User: What surface does this nanobody cover on L-dopachrome isomerase from Parthenolecanium corni?

Target: MPRFQLQTNVSESKITPEFLKSTVQVVADMLGRSKEQVSVHVQGDQKICIGDTDGLSGIATLKSFGPHSDKDNKKYSIAICGHLNKTLGIPPNRVKIHFMAVTPSEIGTNNTTLHYILGGKD

Starting nanobody: QVQLVESGGGLVQAGGSLRLSCVVSGSDIAKETFGWYRQAPGKQRELVAAILFEGYLEYVDSVKGRFTISKDNAKKTVYLQMNSLKPEDTADYFCNLIRLGLDIGRVWGQGTQVTVSS

Predicted starting complex, target first:
């Protein structure tokens, strides 16, 4: 259940269904997962500064299970930065990504957590 | 159609080791998540170990440090290495494919019996 969130000052009009689907595919491919296991949420027209600058930018979070090695996160950064540059024109140095490892206990759905869905105990 | 076939069960003395195998057909196991579950006579089926996305591993407390779940994508096989076996580990062991989509989907194998004698 990987989740990719992006906030960007790119115009909302560029956040098309095609962009969303291609972003799902990039995230799925880089994690070695099927598309139906990935969610993507993108907000355009956001107010963003990095230091004193307001050029095209993206602030992102990727939540997924571990392990999150430095080598893996570098690979993910390359894939995400490349995709956002190609599709939205965001320079790679203006993409900021937070990588967050989550456990089954930290994922809630259907009035419970994945910990209990998997058959975990208190 | 996805099928899971377990093997490697049997009779073993306490303190011994076994490796269970679960051969998976009809799916790309590199993209799937799996669990090993066990059911002792008169008991409910319980989680033993799971291997999730990105290689995240989950174990029930009673097997931590003794059991190891792993996956070999080339052989389309999920393993449970069971070391330092105890009589309490006696059960039918089941491999389970877990699909964590909008709905939680499961495919079960037929099981393999493990008996640990004292």
């Amino acid at each position: 259940m990987p989740r990719f969130q992006l906030q960007t000052n790119v115009s909302e009009s560029k956040i098309t269904p095609e962009f969303l689907k291609s972003t799902v595919q990039v995230v799925a491919d880089m994690l070695g997962r099927s598309k139906e296991q990935v969610s993507v949420h993108v907000q355009g027209d956001q107010k963003i500064c990095i230091g004193d600058t307001d050029g095209l930018s993206g602030i992102a979070t990727l939540k997924s299970f571990g392990p999150h090695s430095d080598k893996d996160n570098k690979k993910y950064s390359i894939a995400i930065c490349g995709h956002l540059n190609k599709t939205l024109g965001i320079p790679p140095n203006r993409v900021k990504i937070h990588f967050m490892a989550v456990t089954p206990s930290e994922i809630g759905t259907n009035n419970t957590t994945l910990h209990y869905i998997l058959g975990g105990k208190d | 159609q996805v099928q899971l076939v377990e093997s490697g069960g049997g009779l073993v003395q306490a303190g011994g080791s076994l490796r269970l195998s679960c051969v998976v057909s009809g799916s790309d196991i590199a993209k799937e998540t799996f669990g090993w579950y066990r059911q002792a006579p008169g008991k409910q089926r319980e989680l033993v170990a799971a291997i999730l996305f990105e290689g995240y591993l989950e174990y029930v407390d009673s097997v931590k440090g003794r059991f190891t779940i792993s996956k070999d994508n080339a052989k389309k096989t999920v393993y449970l290495q069971m070391n330092s076996l105890k009589p309490e580990d006696t059960a039918d062991y089941f491999c389970n494919l877990i699909r964590l989509g909008l709905d939680i989907g499961r495919v079960w194998g037929q099981g393999t019996q493990v008996t640990v004698s004292s």

Advisor: It covers a hydrophobic patch formed by target F65, P104, L114, I117 and L118, and a polar edge around R33 and Q37. Numbering is sequential along each chain, not by an antibody scheme. All structures and binding outcomes here are computed, with no measurements behind them.

User: What do the nanobody mutations K31Y and L52F do together?

Advisor: They are predicted to impair binding. Binder K31 grazes the polar edge, while L52 in CDR2 rests against target F65 and L118. The mutant has no reliable pose, and either new ring could be responsible.

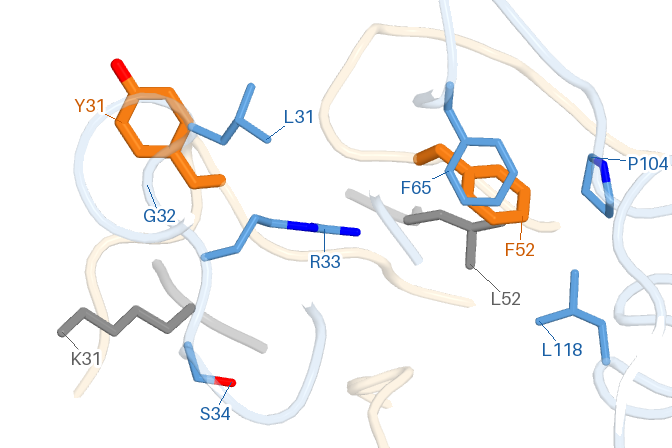
K31Y and L52F near target R33, F65 and L118, with old side chains gray, new ones orange and target residues blue. Throughout, dashed lines are the polar contacts of just the one model drawn; the text counts only contacts that most of the models share.

User: And A30L with I104L?

Advisor: Predicted affinity falls. Originally, the backbone of binder A30 hydrogen-bonds to target R33, and binder I104 meets target I117. The mutant's placement is uncertain, leaving the cause open.

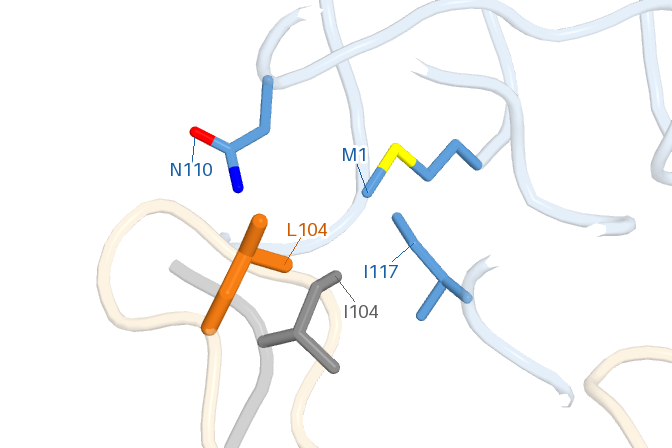
I104L beside target M1, N110 and I117.

User: What about I98L in CDR3?

Advisor: Predicted binding holds level, so the starting design remains the baseline. Leucine trades a faint touch on target L118 for packing against I117, while binder E46 loses its salt bridge to target K121. These changes may cancel.

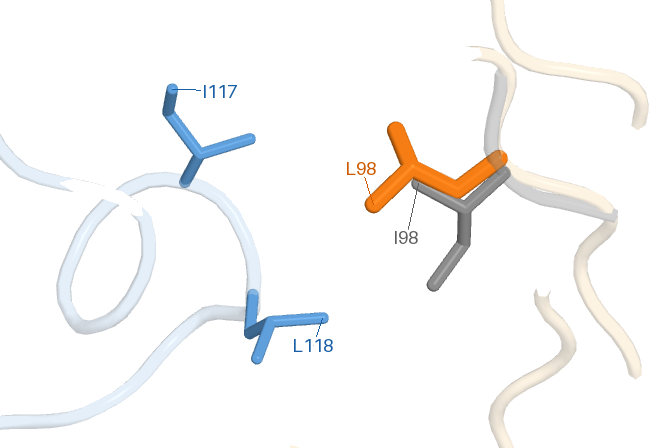
I98L beside target I117 and L118.

User: How does E54D fare?

Advisor: It is predicted to diminish binding. Binder E54 lies against target F65 and hydrogen-bonds to its backbone. The shorter aspartate might hold its charge awkwardly there, though no dependable pose shows this.

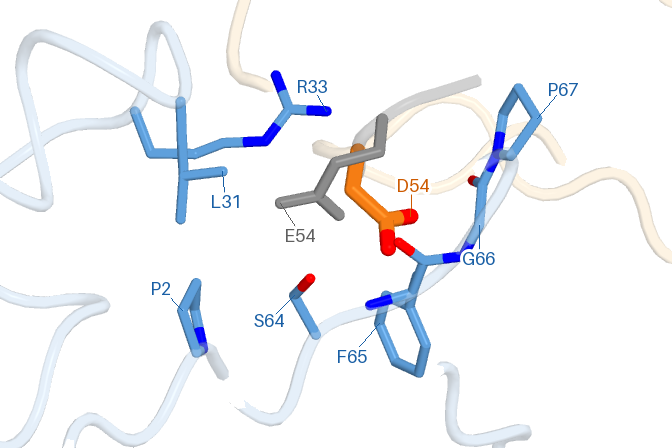
E54D laid onto the earlier design's pose, near target F65, G66 and P67.

User: And F53T with E54P?

Advisor: Predicted affinity rises, making this the baseline. Binder T53 keeps phenylalanine's contacts with target R33 and F65 but not Q37, and P54 has no lasting contact, so the glutamate's hydrogen bond is dispensable here. In CDR1, K31 gains packing on target R33 and a backbone hydrogen bond to Q37, while binder T33 bonds to target R33. Some contacts go, including binder E46's salt bridge. The loops may settle better against the polar edge, but neither mutation can be credited alone.

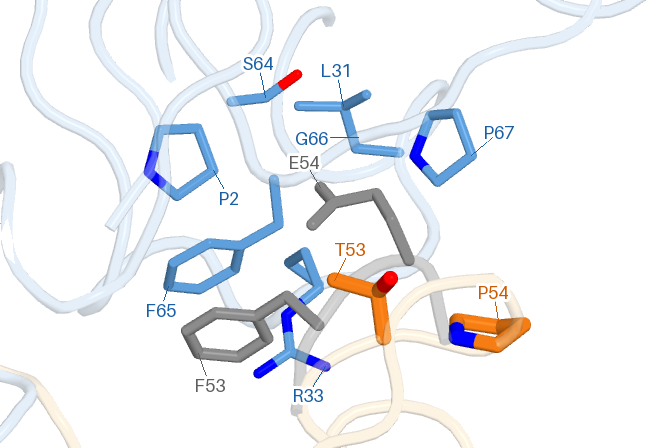
F53T and E54P near target R33 and F65.

User: What does G55D do?

Advisor: It leaves predicted affinity about the same and is not kept. Glycine skims target G66 and P67, whereas aspartate sits near the like-charged target D72, apparently at little net cost.

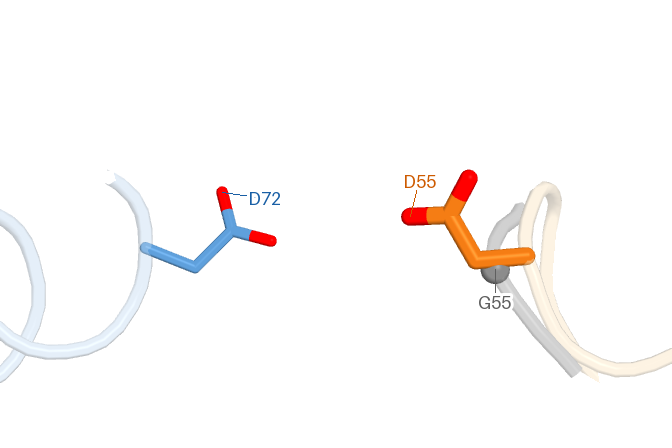
G55D near target D72.

User: And Y56H?

Advisor: Predicted binding hardly moves, and tyrosine stays. Y56 covers target F65, G66 and P104, while histidine meets F65 and T103. Keeping a ring against F65 may be enough.

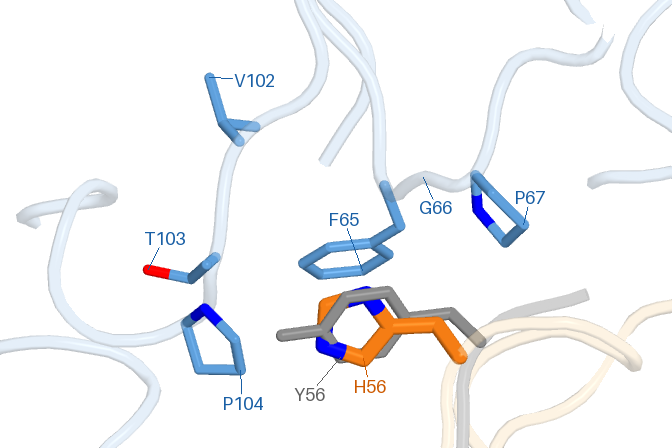
Y56H beside target F65, T103 and P104.

User: What about Y56E?

Advisor: Predicted affinity falls sharply, and the mutant cannot be placed with confidence. Unlike histidine, glutamate offers no ring to target F65, and burying its charge there is probably costly.

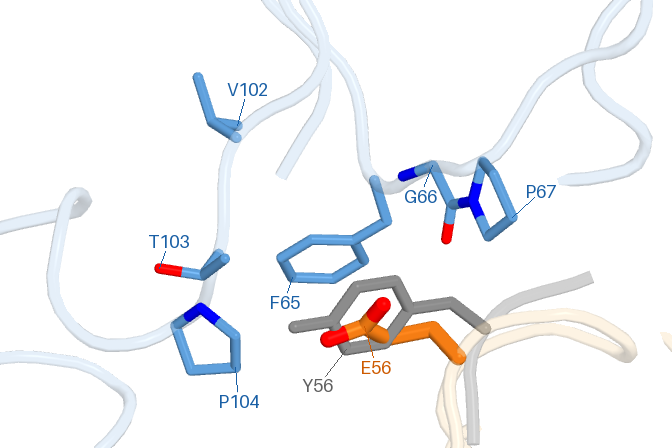
Y56E beside target F65, G66 and P104.

User: How does L52Y fare?

Advisor: It is predicted to impair binding severely. Leucine sits against target F65 and L118, with its backbone bonded to R33. Tyrosine yields no trustworthy pose, suggesting that its ring is too bulky for this spot.

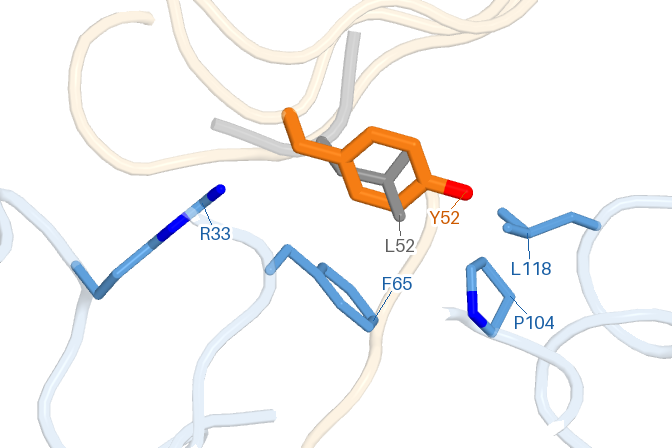
L52Y among target R33, F65 and L118.

User: And T33S with T53K?

Advisor: Predicted affinity falls a long way. Both binder threonines contact target R33, and T53 also meets target F65. Lysine could repel that arginine, but with paired mutations and no settled pose, this is conjecture.

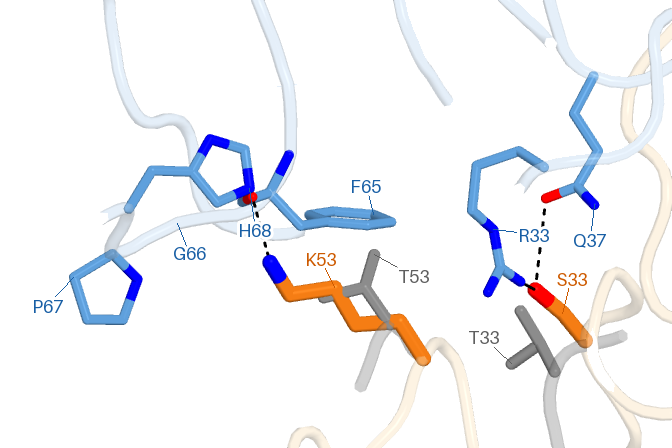
T33S and T53K near target R33, Q37 and F65.

User: What about T33V?

Advisor: This mutation is predicted to boost binding and joins the baseline. Valine gives up the hydrogen bond to target R33 and only brushes Q37 and L118. The contacts don't explain the gain, though a nonpolar group of similar shape may suit the border of the hydrophobic patch.

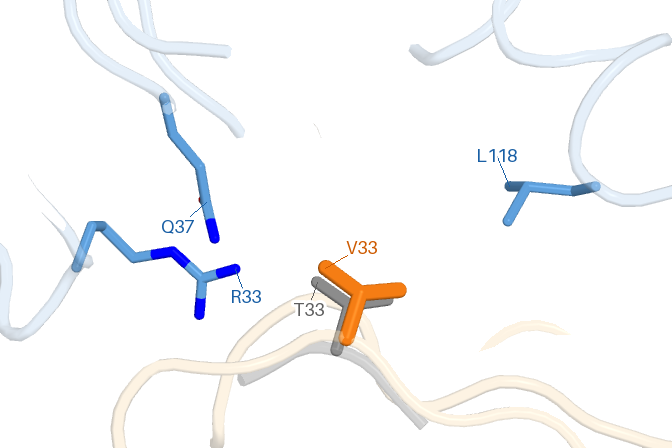
T33V near target R33, Q37 and L118.

User: What does L52R do?

Advisor: It is predicted to diminish binding greatly, and no convincing pose emerges. A long, charged side chain is probably a poor substitute for leucine against target F65 and L118, especially near the positive R33.

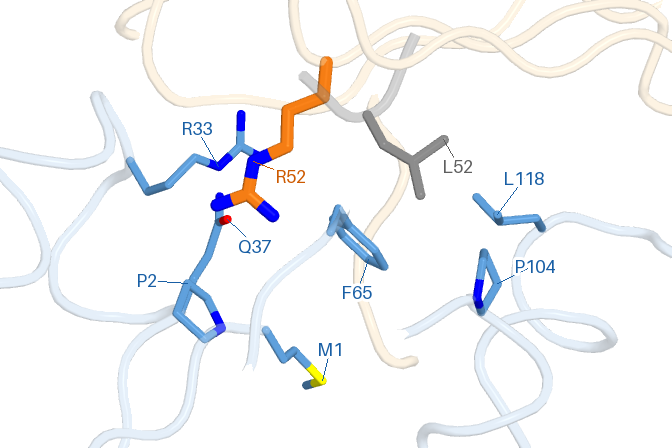
L52R laid onto the earlier design's pose, among target R33, F65 and L118.

User: And I29V with G55D?

Advisor: The pair is predicted to improve binding, and both carry forward. Binder position 29 has no persistent target contact before or after, and D55 again lies near target D72. G55D alone is neutral on an earlier baseline, so I29V may help by shaping CDR1, but the contacts offer no explanation.

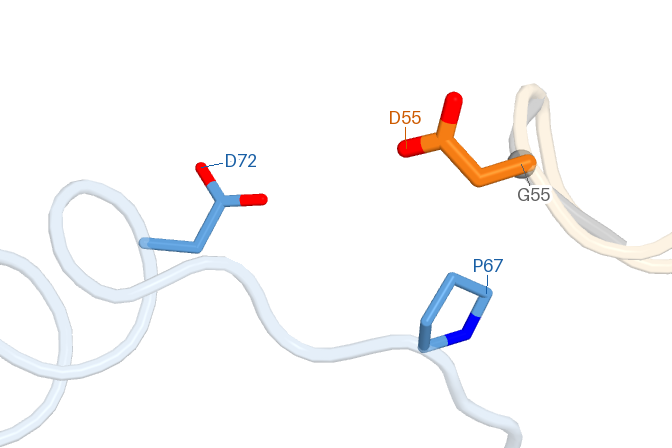
G55D near target P67 and D72.

User: How does L52R fare on this baseline?

Advisor: Again predicted affinity falls steeply, with no reliable placement. Leucine still contacts target F65 and L118 in the baseline, so the same mismatch of size and charge likely applies.

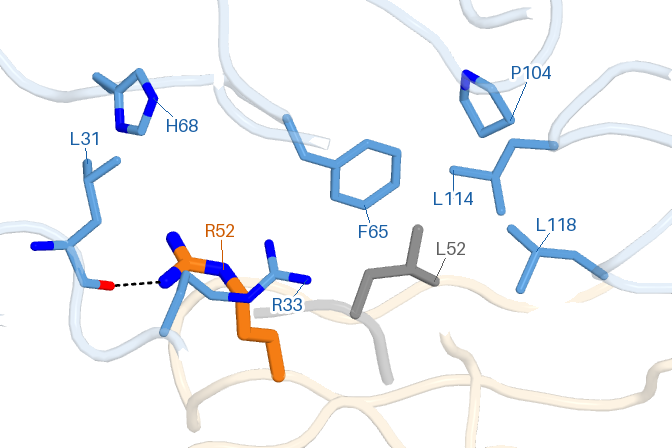
L52R among target R33, F65, L114 and L118.

User: What about L52W with E58V?

Advisor: Together they are predicted to impair binding heavily. Tryptophan keeps leucine's contacts and adds packing on target R33 and L114, but binder T53 comes off target F65. Valine loses glutamate's light touch on target P104. The large ring may displace its neighbors, in line with the other mutations at 52, although E58V could contribute.

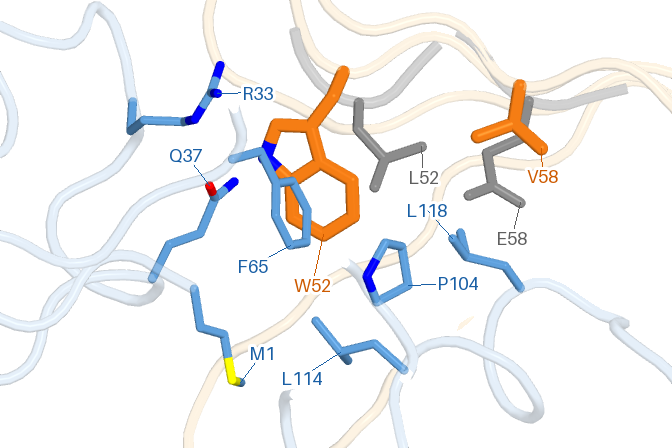
L52W and E58V near target R33, F65, P104 and L114.

User: And R106H in CDR3?

Advisor: Predicted affinity rises, and this mutant becomes the baseline. Histidine preserves arginine's hydrogen bond to the backbone of target I117. Across the interface, binder K31 and E32 gain contacts with target S34, although E32 also nears the negative target E36. The more compact side chain may let the nanobody sit closer to the polar edge.

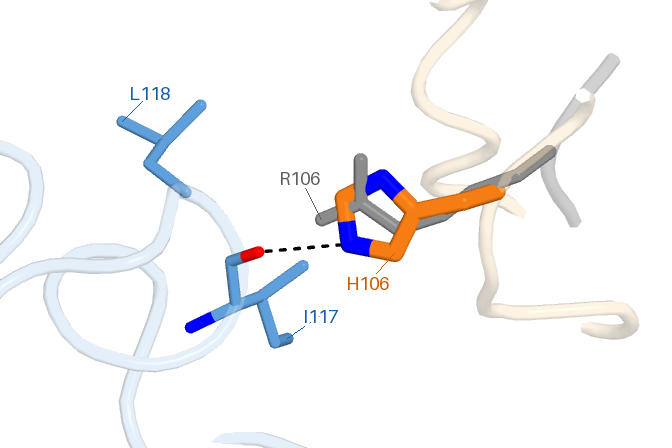
R106H beside target I117 and L118.

User: What do A30D and I98V do?

Advisor: Predicted binding is essentially unchanged, so the baseline stands. Binder position 30 still bonds to target R33 through its backbone, which needs no particular side chain, and valine meets target L118 as isoleucine does.

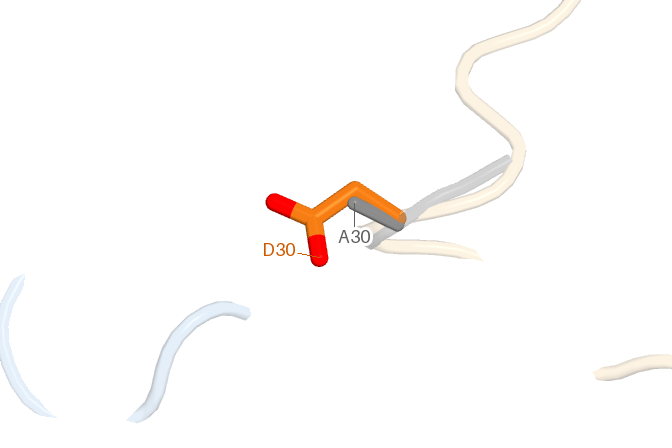
A30D, with no target residue close enough to be drawn.

User: And E58L with I98V?

Advisor: This pair is predicted to boost binding and is kept. L58 lightly touches target L118 as well as P104, V98 stays against target L118, and binder L47 shifts from target L118 to G119. Replacing a charge with leucine beside the hydrophobic patch may help, but neither mutation is tested alone.

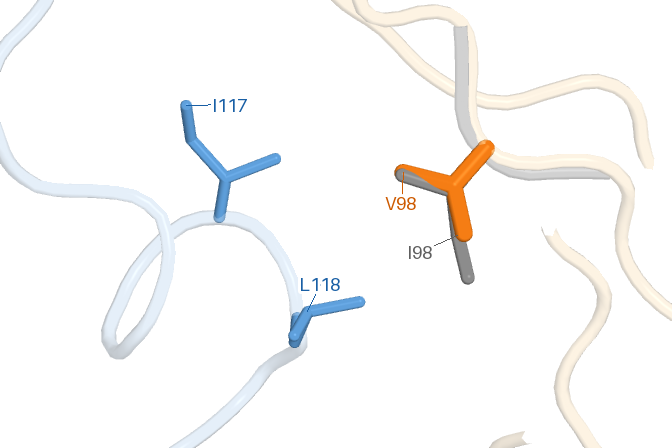
I98V beside target I117 and L118.

User: Which design is best overall?

Advisor: That last mutant, which is predicted to bind far better than the start and has a confidently modelled interface. It carries I29V, T33V, F53T, E54P, G55D, E58L, I98V and R106H.

Final nanobody: QVQLVESGGGLVQAGGSLRLSCVVSGSDVAKEVFGWYRQAPGKQRELVAAILTPDYLLYVDSVKGRFTISKDNAKKTVYLQMNSLKPEDTADYFCNLVRLGLDIGHVWGQGTQVTVSS

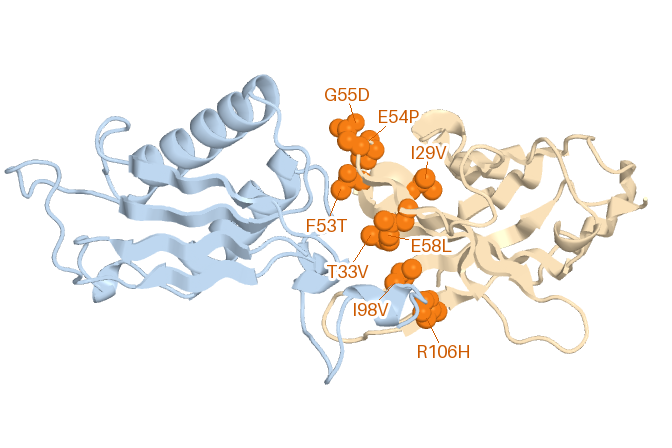
The whole final complex, with the target pale blue, the binder pale orange and side chains that differ from the start as orange spheres.

User: What does this target want from a binder?

Advisor: The predictions favor well-fitted hydrophobic cover: leucine at binder 52 against target F65 and L118, and a ring at binder 56 against target F65. In CDR3, aliphatic V98, L100 and I104 meet target L118, L114 and I117 respectively. Binder Y37 and H106 add hydrogen bonds to the target backbone at L118 and I117.

At the polar edge, the binder's backbone at 30, 31 and 52 bonds to target R33, S34 and Q37, joined by the side chain of binder E32. The favored binder has valine at 33, threonine at 53 paired with proline at 54, and leucine at 58 paired with valine at 98.

The predictions argue against aromatic residues or arginine at binder 52, glutamate at 56, aspartate at 54 and possibly lysine at 53. Around target F65, they appear to favor a side chain that fits over a larger one that touches more.